# Swapping side chains on a minibinder for an Enterococcus DUF739 protein

Target, a DUF739 domain-containing protein from Enterococcus (possibly one domain of it): MRFDYDALLEKINVRFGSVLLFSLCNSISDSDWIDVMSGKMFFEQSQIEEICLLLAIDGQEVGEYFFKEKIKFS

Starting minibinder, 77 residues: MLEEVLQKIAISLYYIIVLLEIFREMMDELENSDDPEEEIEELIIMARKIRSNVRYLIRLLKELGVVYREEVREERQ

Modelled complex:
Amino acid sequence: MRFDYDALLEKINVRFGSVLLFSLCNSISDSDWIDVMSGKMFFEQSQIEEICLLLAIDGQEVGEYFFKEKIKFS
Amino acid sequence: MLEEVLQKIAISLYYIIVLLEIFREMMDELENSDDPEEEIEELIIMARKIRSNVRYLIRLLKELGVVYREEVREERQ
């Protein structure tokens, strides 16, 4: 898995209470969400746009929430 | 309106940069591959994705030009 989504998940929990509740408010399928979180695929640009709108993430913050690389020395 | 277009452009640019970094890594893997056929197919798919996202960025830049021109005109009046 290449990207660290911890900041994104924290913001979801603060704003919506849970990923489940967030899923009721967005158009991202559960299967797409699972595939992205597991590293099988990346978010599409339209999905990032929607998430940023729902969570009030500024375009300059996109790297922090979506493209923060994981520490790869485990 | 102007802020919305600028936000989409910022997202688009960041996304394209990430796709290009992934593409470069895929090219490095190809150079070390004994069986490159599948890797070449994946590279072609990624190149088309990059092309699609660049086309979107161009459309956003055209929209920015329209919005910016109207904003400057209104400020002068």

The site on the target combined helical residues, including Gln45, Ile48, Glu49, Cys52, Gly59, Val62 and Gly63, with loop residues such as Phe42, Phe43, Glu44 and Phe67. The binder laid helix 1 across this surface, with contacts running from its Gln7 to its Glu25, while its helix 2 contributed Lys49 and Tyr56.

All structures and binding effects here are model predictions, not experimental findings. A script chose the swaps, and each variant was built from and compared with the incumbent, the best design up to that point.

## Helix 1 and its neighbours

With Ala10 to Tyr and Ser12 to Tyr engineered into the binder, the target was predicted to find it a far looser partner. Ala10 had rested against the target's Gly59, and Ser12 had only grazed the target's Gln45. The variant could not be placed on the target with confidence. Two large rings may have crowded a close approach, but neither swap could be blamed individually.

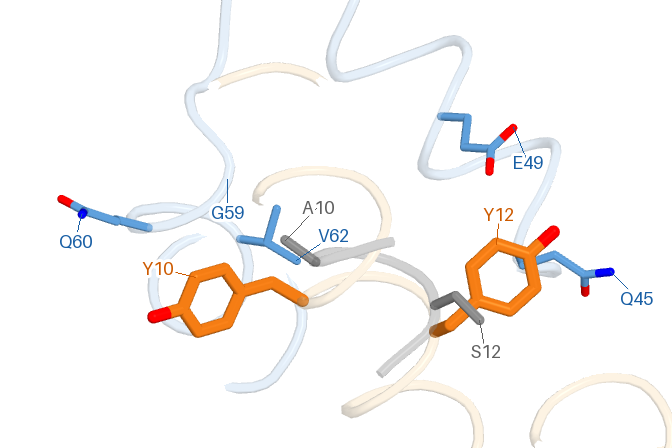
Binder Ala10 to Tyr and Ser12 to Tyr, with old side chains in gray, new ones in orange, and target Gln45, Glu49, Gly59, Gln60 and Val62 in blue. Dashes in these pictures mark polar contacts in a single prediction; the text follows the consensus of the predictions, so the two can differ.

Introduced together, Tyr15 to His and Tyr56 to Lys were a large setback for predicted binding. Tyr15 had hydrogen-bonded to the backbone of the target's Phe43 and nestled among its Phe43, Glu44, Gln45, Ile48 and Phe67. Tyr56 had lain against the target's Gln45 and Glu49, hydrogen-bonding to the latter. No reliable complex emerged. Histidine is shorter than tyrosine and lysine has no ring, so either could have spoiled the fit.

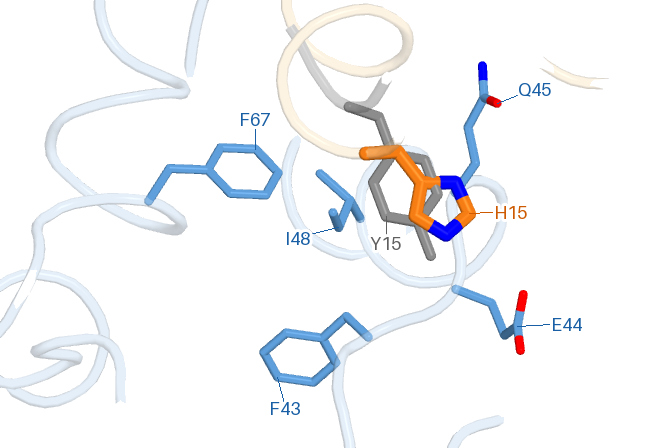
Binder Tyr15 to His, shown with target Phe43, Glu44, Gln45, Ile48 and Phe67.

The Val18 to Ala variant was expected to lose affinity for the target. Alanine still reached the target's Phe67, as valine had, while the binder's Gln7 lost contact with the target's Gly59. A lone methyl group probably buried less of the aromatic ring than valine did.

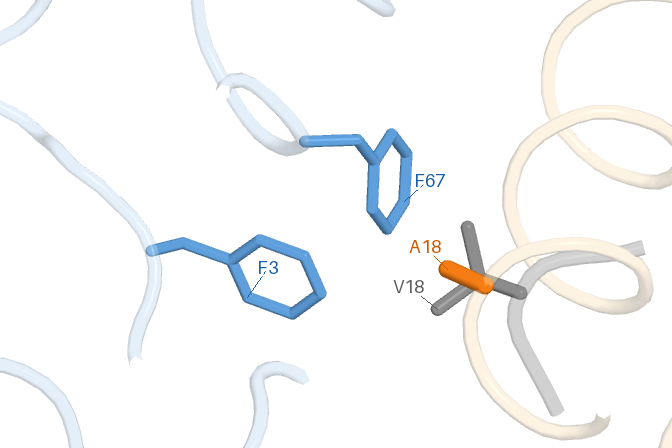
Binder Val18 to Ala, shown with target Phe3 and Phe67.

The computed effect of Ile11 to Phe with Glu25 to Gln was strongly detrimental. Ile11 had sat among the target's Ile48, Glu49, Cys52 and Val62, and Glu25 had formed a salt bridge with the target's Arg2. The variant had no dependable binding position. It both enlarged an enclosed side chain and removed a paired charge, and this comparison could not separate the two.

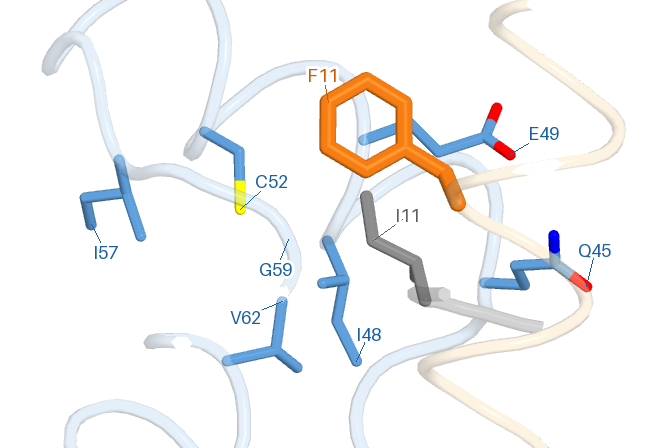
Binder Ile11 to Phe, shown with target Gln45, Ile48, Glu49, Cys52, Ile57, Gly59 and Val62.

Once Tyr15 to Asp was made, the modelled interaction was severely undermined. Its geometry became too uncertain to read contacts from. Aspartate is probably too short to reproduce tyrosine's bond to the target's Phe43 backbone, and it would bring a negative charge near the target's Glu44. Like histidine, it also offers less surface for covering the target's Ile48 and Phe67.

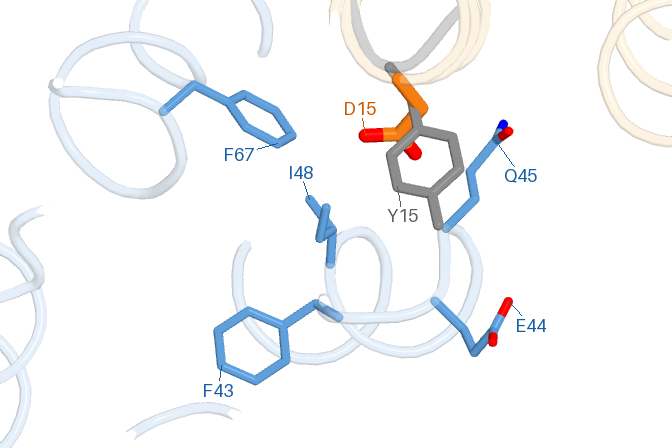
Binder Tyr15 to Asp, laid onto the earlier design's pose, with target Phe43, Glu44, Gln45, Ile48 and Phe67.

With Ile11 to Ala engineered in, the binder was predicted to be a much looser partner. Again there was no trustworthy placement. Alanine would leave much of the space between the target's Ile48, Cys52 and Val62 empty, which suggested that isoleucine was filling a hydrophobic pocket. The starting design remained the incumbent.

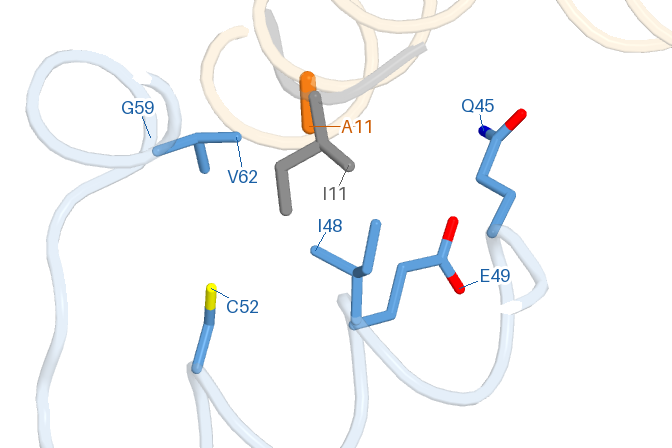
Binder Ile11 to Ala, laid onto the earlier design's pose, with target Gln45, Ile48, Glu49, Cys52, Gly59 and Val62.

## Around the target's Phe67

Introduced into the binder, Val18 to Met was an improvement for predicted binding, and the variant became the incumbent. Valine had reached only the target's Phe67, whereas methionine also met its Phe3 and Phe42. A long, flexible, sulfur-containing side chain can mould itself to aromatic rings, and the extra reach plausibly explained the gain.

Nearby, the binder's Glu21 came against the target's Met1. The binder's Tyr15 moved its hydrogen bond from the target's Phe43 backbone to Glu44, and drew away from Phe43 and Ile48.

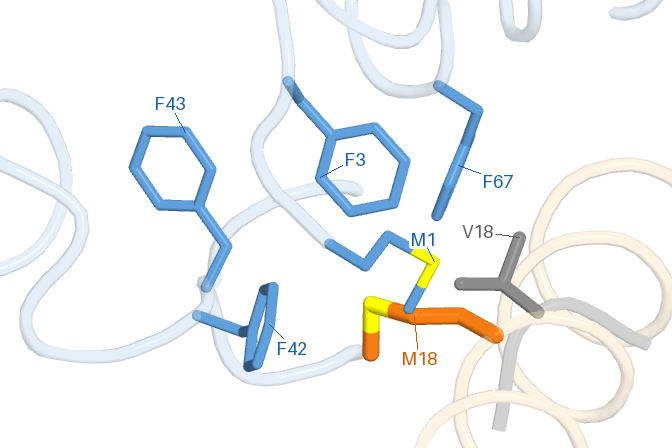
Binder Val18 to Met, shown with target Met1, Phe3, Phe42, Phe43 and Phe67.

The variant carrying Tyr14 to Asp and Glu21 to Gly was expected to lose affinity. Tyr14 had covered the target's Val62, Gly63 and Phe67, but aspartate kept only Phe67. Gly21 scarcely reached the target's Met1. The binder's Tyr15 regained the target's Ile48 and the Phe43 backbone bond, evidently without making up the difference. Lost nonpolar cover and glycine's tendency to loosen helices were both possible causes.

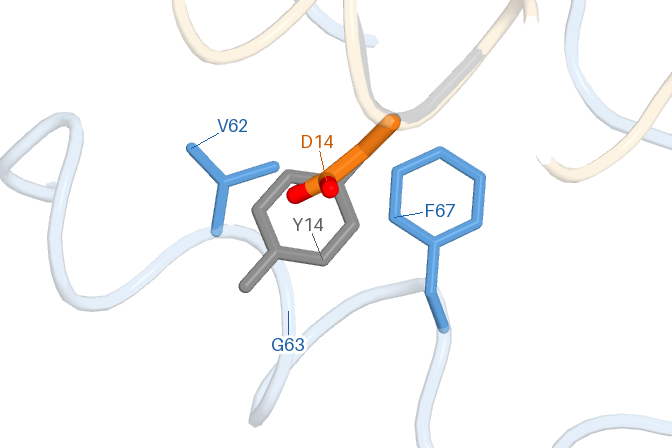
Binder Tyr14 to Asp, shown with target Val62, Gly63 and Phe67.

## The target's Gln45, Gly59 and the surface between them

For Ser12 to Gly, essentially no effect on affinity was expected, and the incumbent stayed. Both residues merely brushed the target's Gln45, so the serine hydroxyl seemed to contribute little. The binder's Tyr15 traded its bond to the target's Glu44 for the one to the Phe43 backbone and met Ile48 again, suggesting that either arrangement would serve.

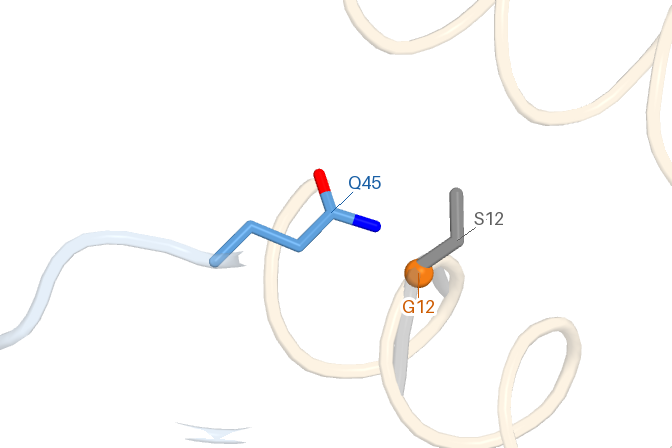
Binder Ser12 to Gly, shown with target Gln45.

Once Ala10 to Arg was made, the predicted interaction was weakened. Arginine kept the contact with the target's Gly59 and extended to its Gln60, so the added contact did not explain the result. Confining a long, charged side chain there, without a salt bridge, may have cost more than it returned.

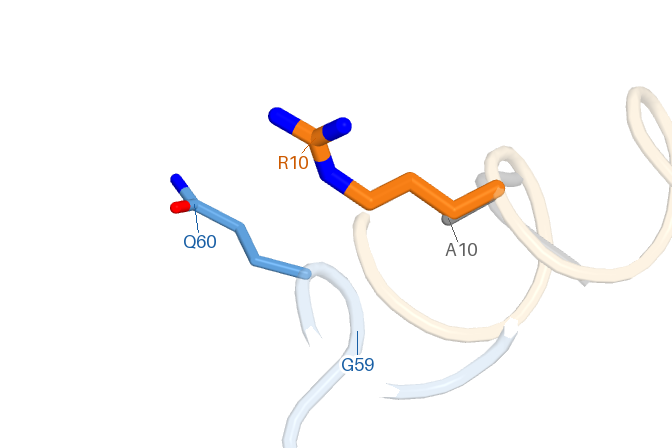
Binder Ala10 to Arg, shown with target Gly59 and Gln60.

With Ala10 to Ile engineered in, the target was predicted to find the binder a roughly unchanged partner, and the swap was not kept. Isoleucine lay against the target's Gly59 just as alanine had. The position apparently had room for moderate nonpolar bulk but offered nothing further for it to grip.

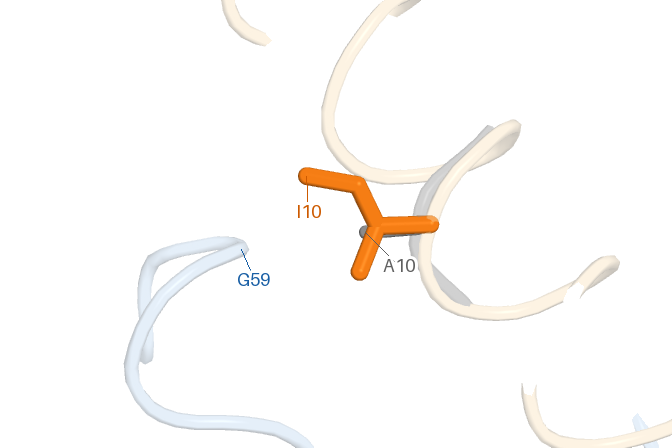
Binder Ala10 to Ile, shown with target Gly59.

Introduced alone, Ile11 to Phe was a large setback for modelled binding. The fit among the target's Ile48, Glu49, Cys52 and Val62 gave way to a complex too uncertain to interpret. In this incumbent, the ring was enough to do the damage without any swap at the binder's Glu25. Since alanine had also fared badly, the pocket seemed to select for size and shape as well as hydrophobicity.

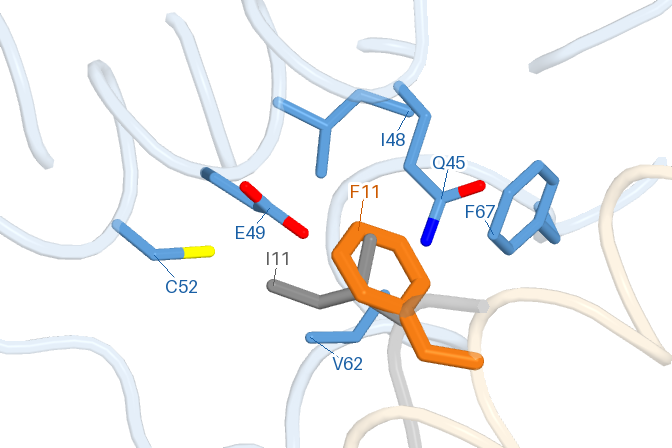
Binder Ile11 to Phe, shown with target Gln45, Ile48, Glu49, Cys52, Val62 and Phe67.

The Asn53 to Phe variant, altered on the binder's helix 2, was expected to lose a great deal of affinity. Phenylalanine, like asparagine, hardly met the target's Gln45, but contacts shifted elsewhere. The binder's Ile11 left the target's Cys52 and gained Gln45, which also hydrogen-bonded to the backbone of the binder's Lys8. The target's Glu44 lost its bond to the binder's Tyr15, which returned to the Phe43 backbone, and its salt bridge to the binder's Lys49. The ring may have nudged the helices out of position, though these shifts did not clearly account for so large a drop.

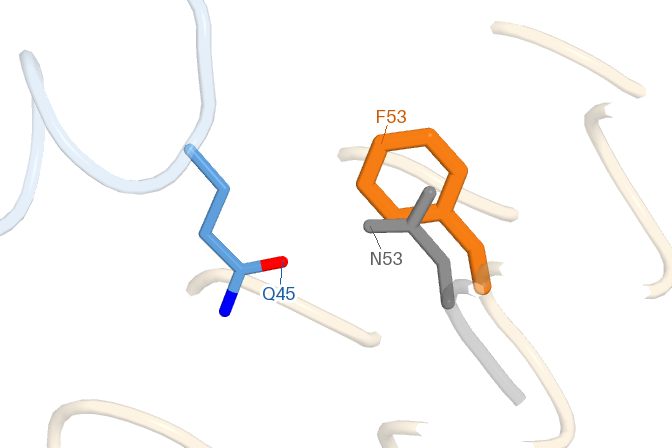
Binder Asn53 to Phe, shown with target Gln45.

The computed effect of Ser12 to Thr with Met18 to Trp was detrimental. Thr12 gained a hydrogen bond to the target's Gln45, and Trp18 met the same target Phe3, Phe42 and Phe67 as methionine. The binder's Lys8 and Ile11 picked up the target's Glu49 and Gln45 respectively, and its Tyr15 switched to the Phe43 backbone bond. However, the binder's Glu21 and Ile22 both lost the target's Met1. The rigid indole may have pushed that end of the interface apart, but threonine's part could not be separated out.

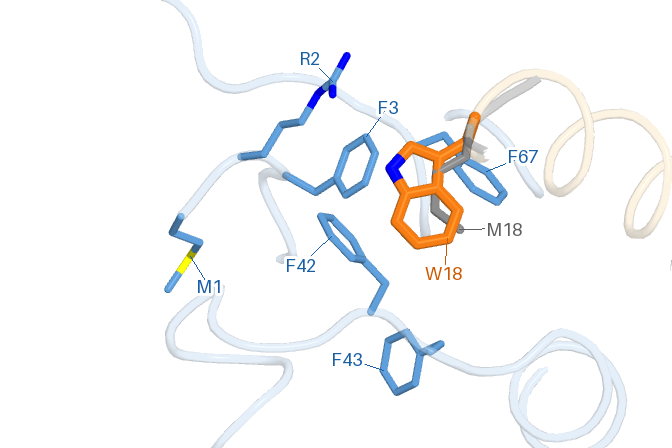
Binder Met18 to Trp, shown with target Met1, Arg2, Phe3, Phe42, Phe43 and Phe67.

## The N-terminal end of helix 1

Once Gln7 to Leu and Leu13 to Ile were made, the predicted interaction was strengthened, and both passed into a new incumbent. Gln7 had hydrogen-bonded to the backbone of the target's Ile57. Leucine gave that up and settled against the target's Cys52 and Asp58, while the binder's Lys8 gained the target's Glu49. Position 13 had no steady target contact before or after. Nonpolar packing at position 7 was the more direct explanation, but neither swap was tried alone.

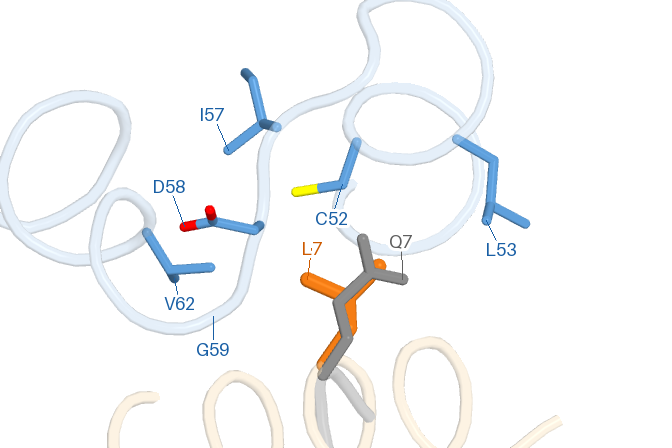
Binder Gln7 to Leu, shown with target Cys52, Leu53, Ile57, Asp58, Gly59 and Val62.

With Lys8 to Phe engineered in, the target was predicted to find the binder a tighter partner, and this variant took over as incumbent. Lysine had leaned against the target's Glu49 without forming a salt bridge. Phenylalanine kept that contact and extended to the target's Leu53, probably burying more nonpolar surface. The gain came even though the salt bridge between the binder's Lys49 and the target's Glu44 disappeared.

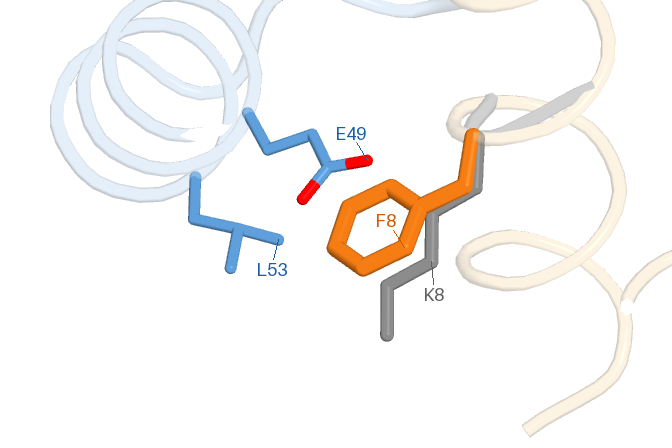
Binder Lys8 to Phe, shown with target Glu49 and Leu53.

## The whole interface

The best design overall carried Gln7 to Leu, Lys8 to Phe, Leu13 to Ile and Val18 to Met. It was predicted to bind far better than the starting design, with a confidently modelled interface.

Final design: MLEEVLLFIAISIYYIIMLLEIFREMMDELENSDDPEEEIEELIIMARKIRSNVRYLIRLLKELGVVYREEVREERQ

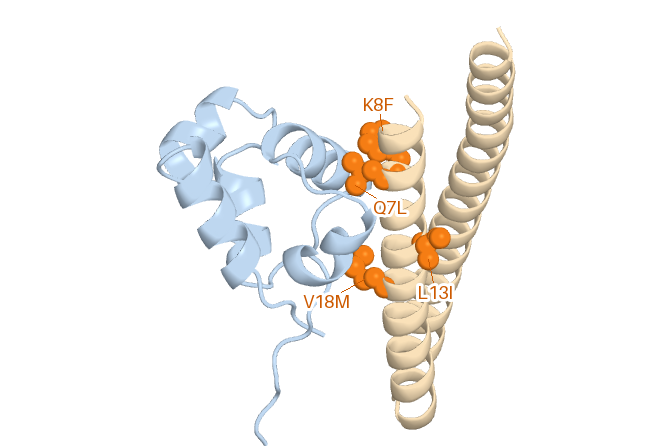
The final complex, with the target in pale blue, the binder in pale orange and the side chains that differ from the start as orange spheres.

## What this target wants

The predictions favored a largely nonpolar stripe along the binder's helix 1. At its centre, they favored isoleucine at position 11, fitted among the target's Ile48, Cys52 and Val62, and tyrosine at 15, able to hydrogen-bond to the target's Phe43 backbone or Glu44. Flexible methionine at 18 suited the target's Phe3, Phe42 and Phe67. Near the helix's start, phenylalanine at 8 covered the target's Leu53, and leucine at 7, tried only alongside Ile13, lay against the target's Cys52.

The binder's Tyr14, Glu21 and Tyr56 also stayed in the interface and appeared worth keeping, although they were only ever swapped in pairs. Binder position 10 accepted alanine or isoleucine, and position 12 serine or glycine.

The predictions disfavored alanine or phenylalanine at binder position 11, aspartate at 15, alanine at 18, arginine at 10 and phenylalanine at 53. Paired swaps also cast doubt on tyrosines at 10 and 12 and tryptophan at 18. Overall, they favored nonpolar side chains sized to the available space, while an added hydrogen bond or extra bulk was no guarantee of a gain.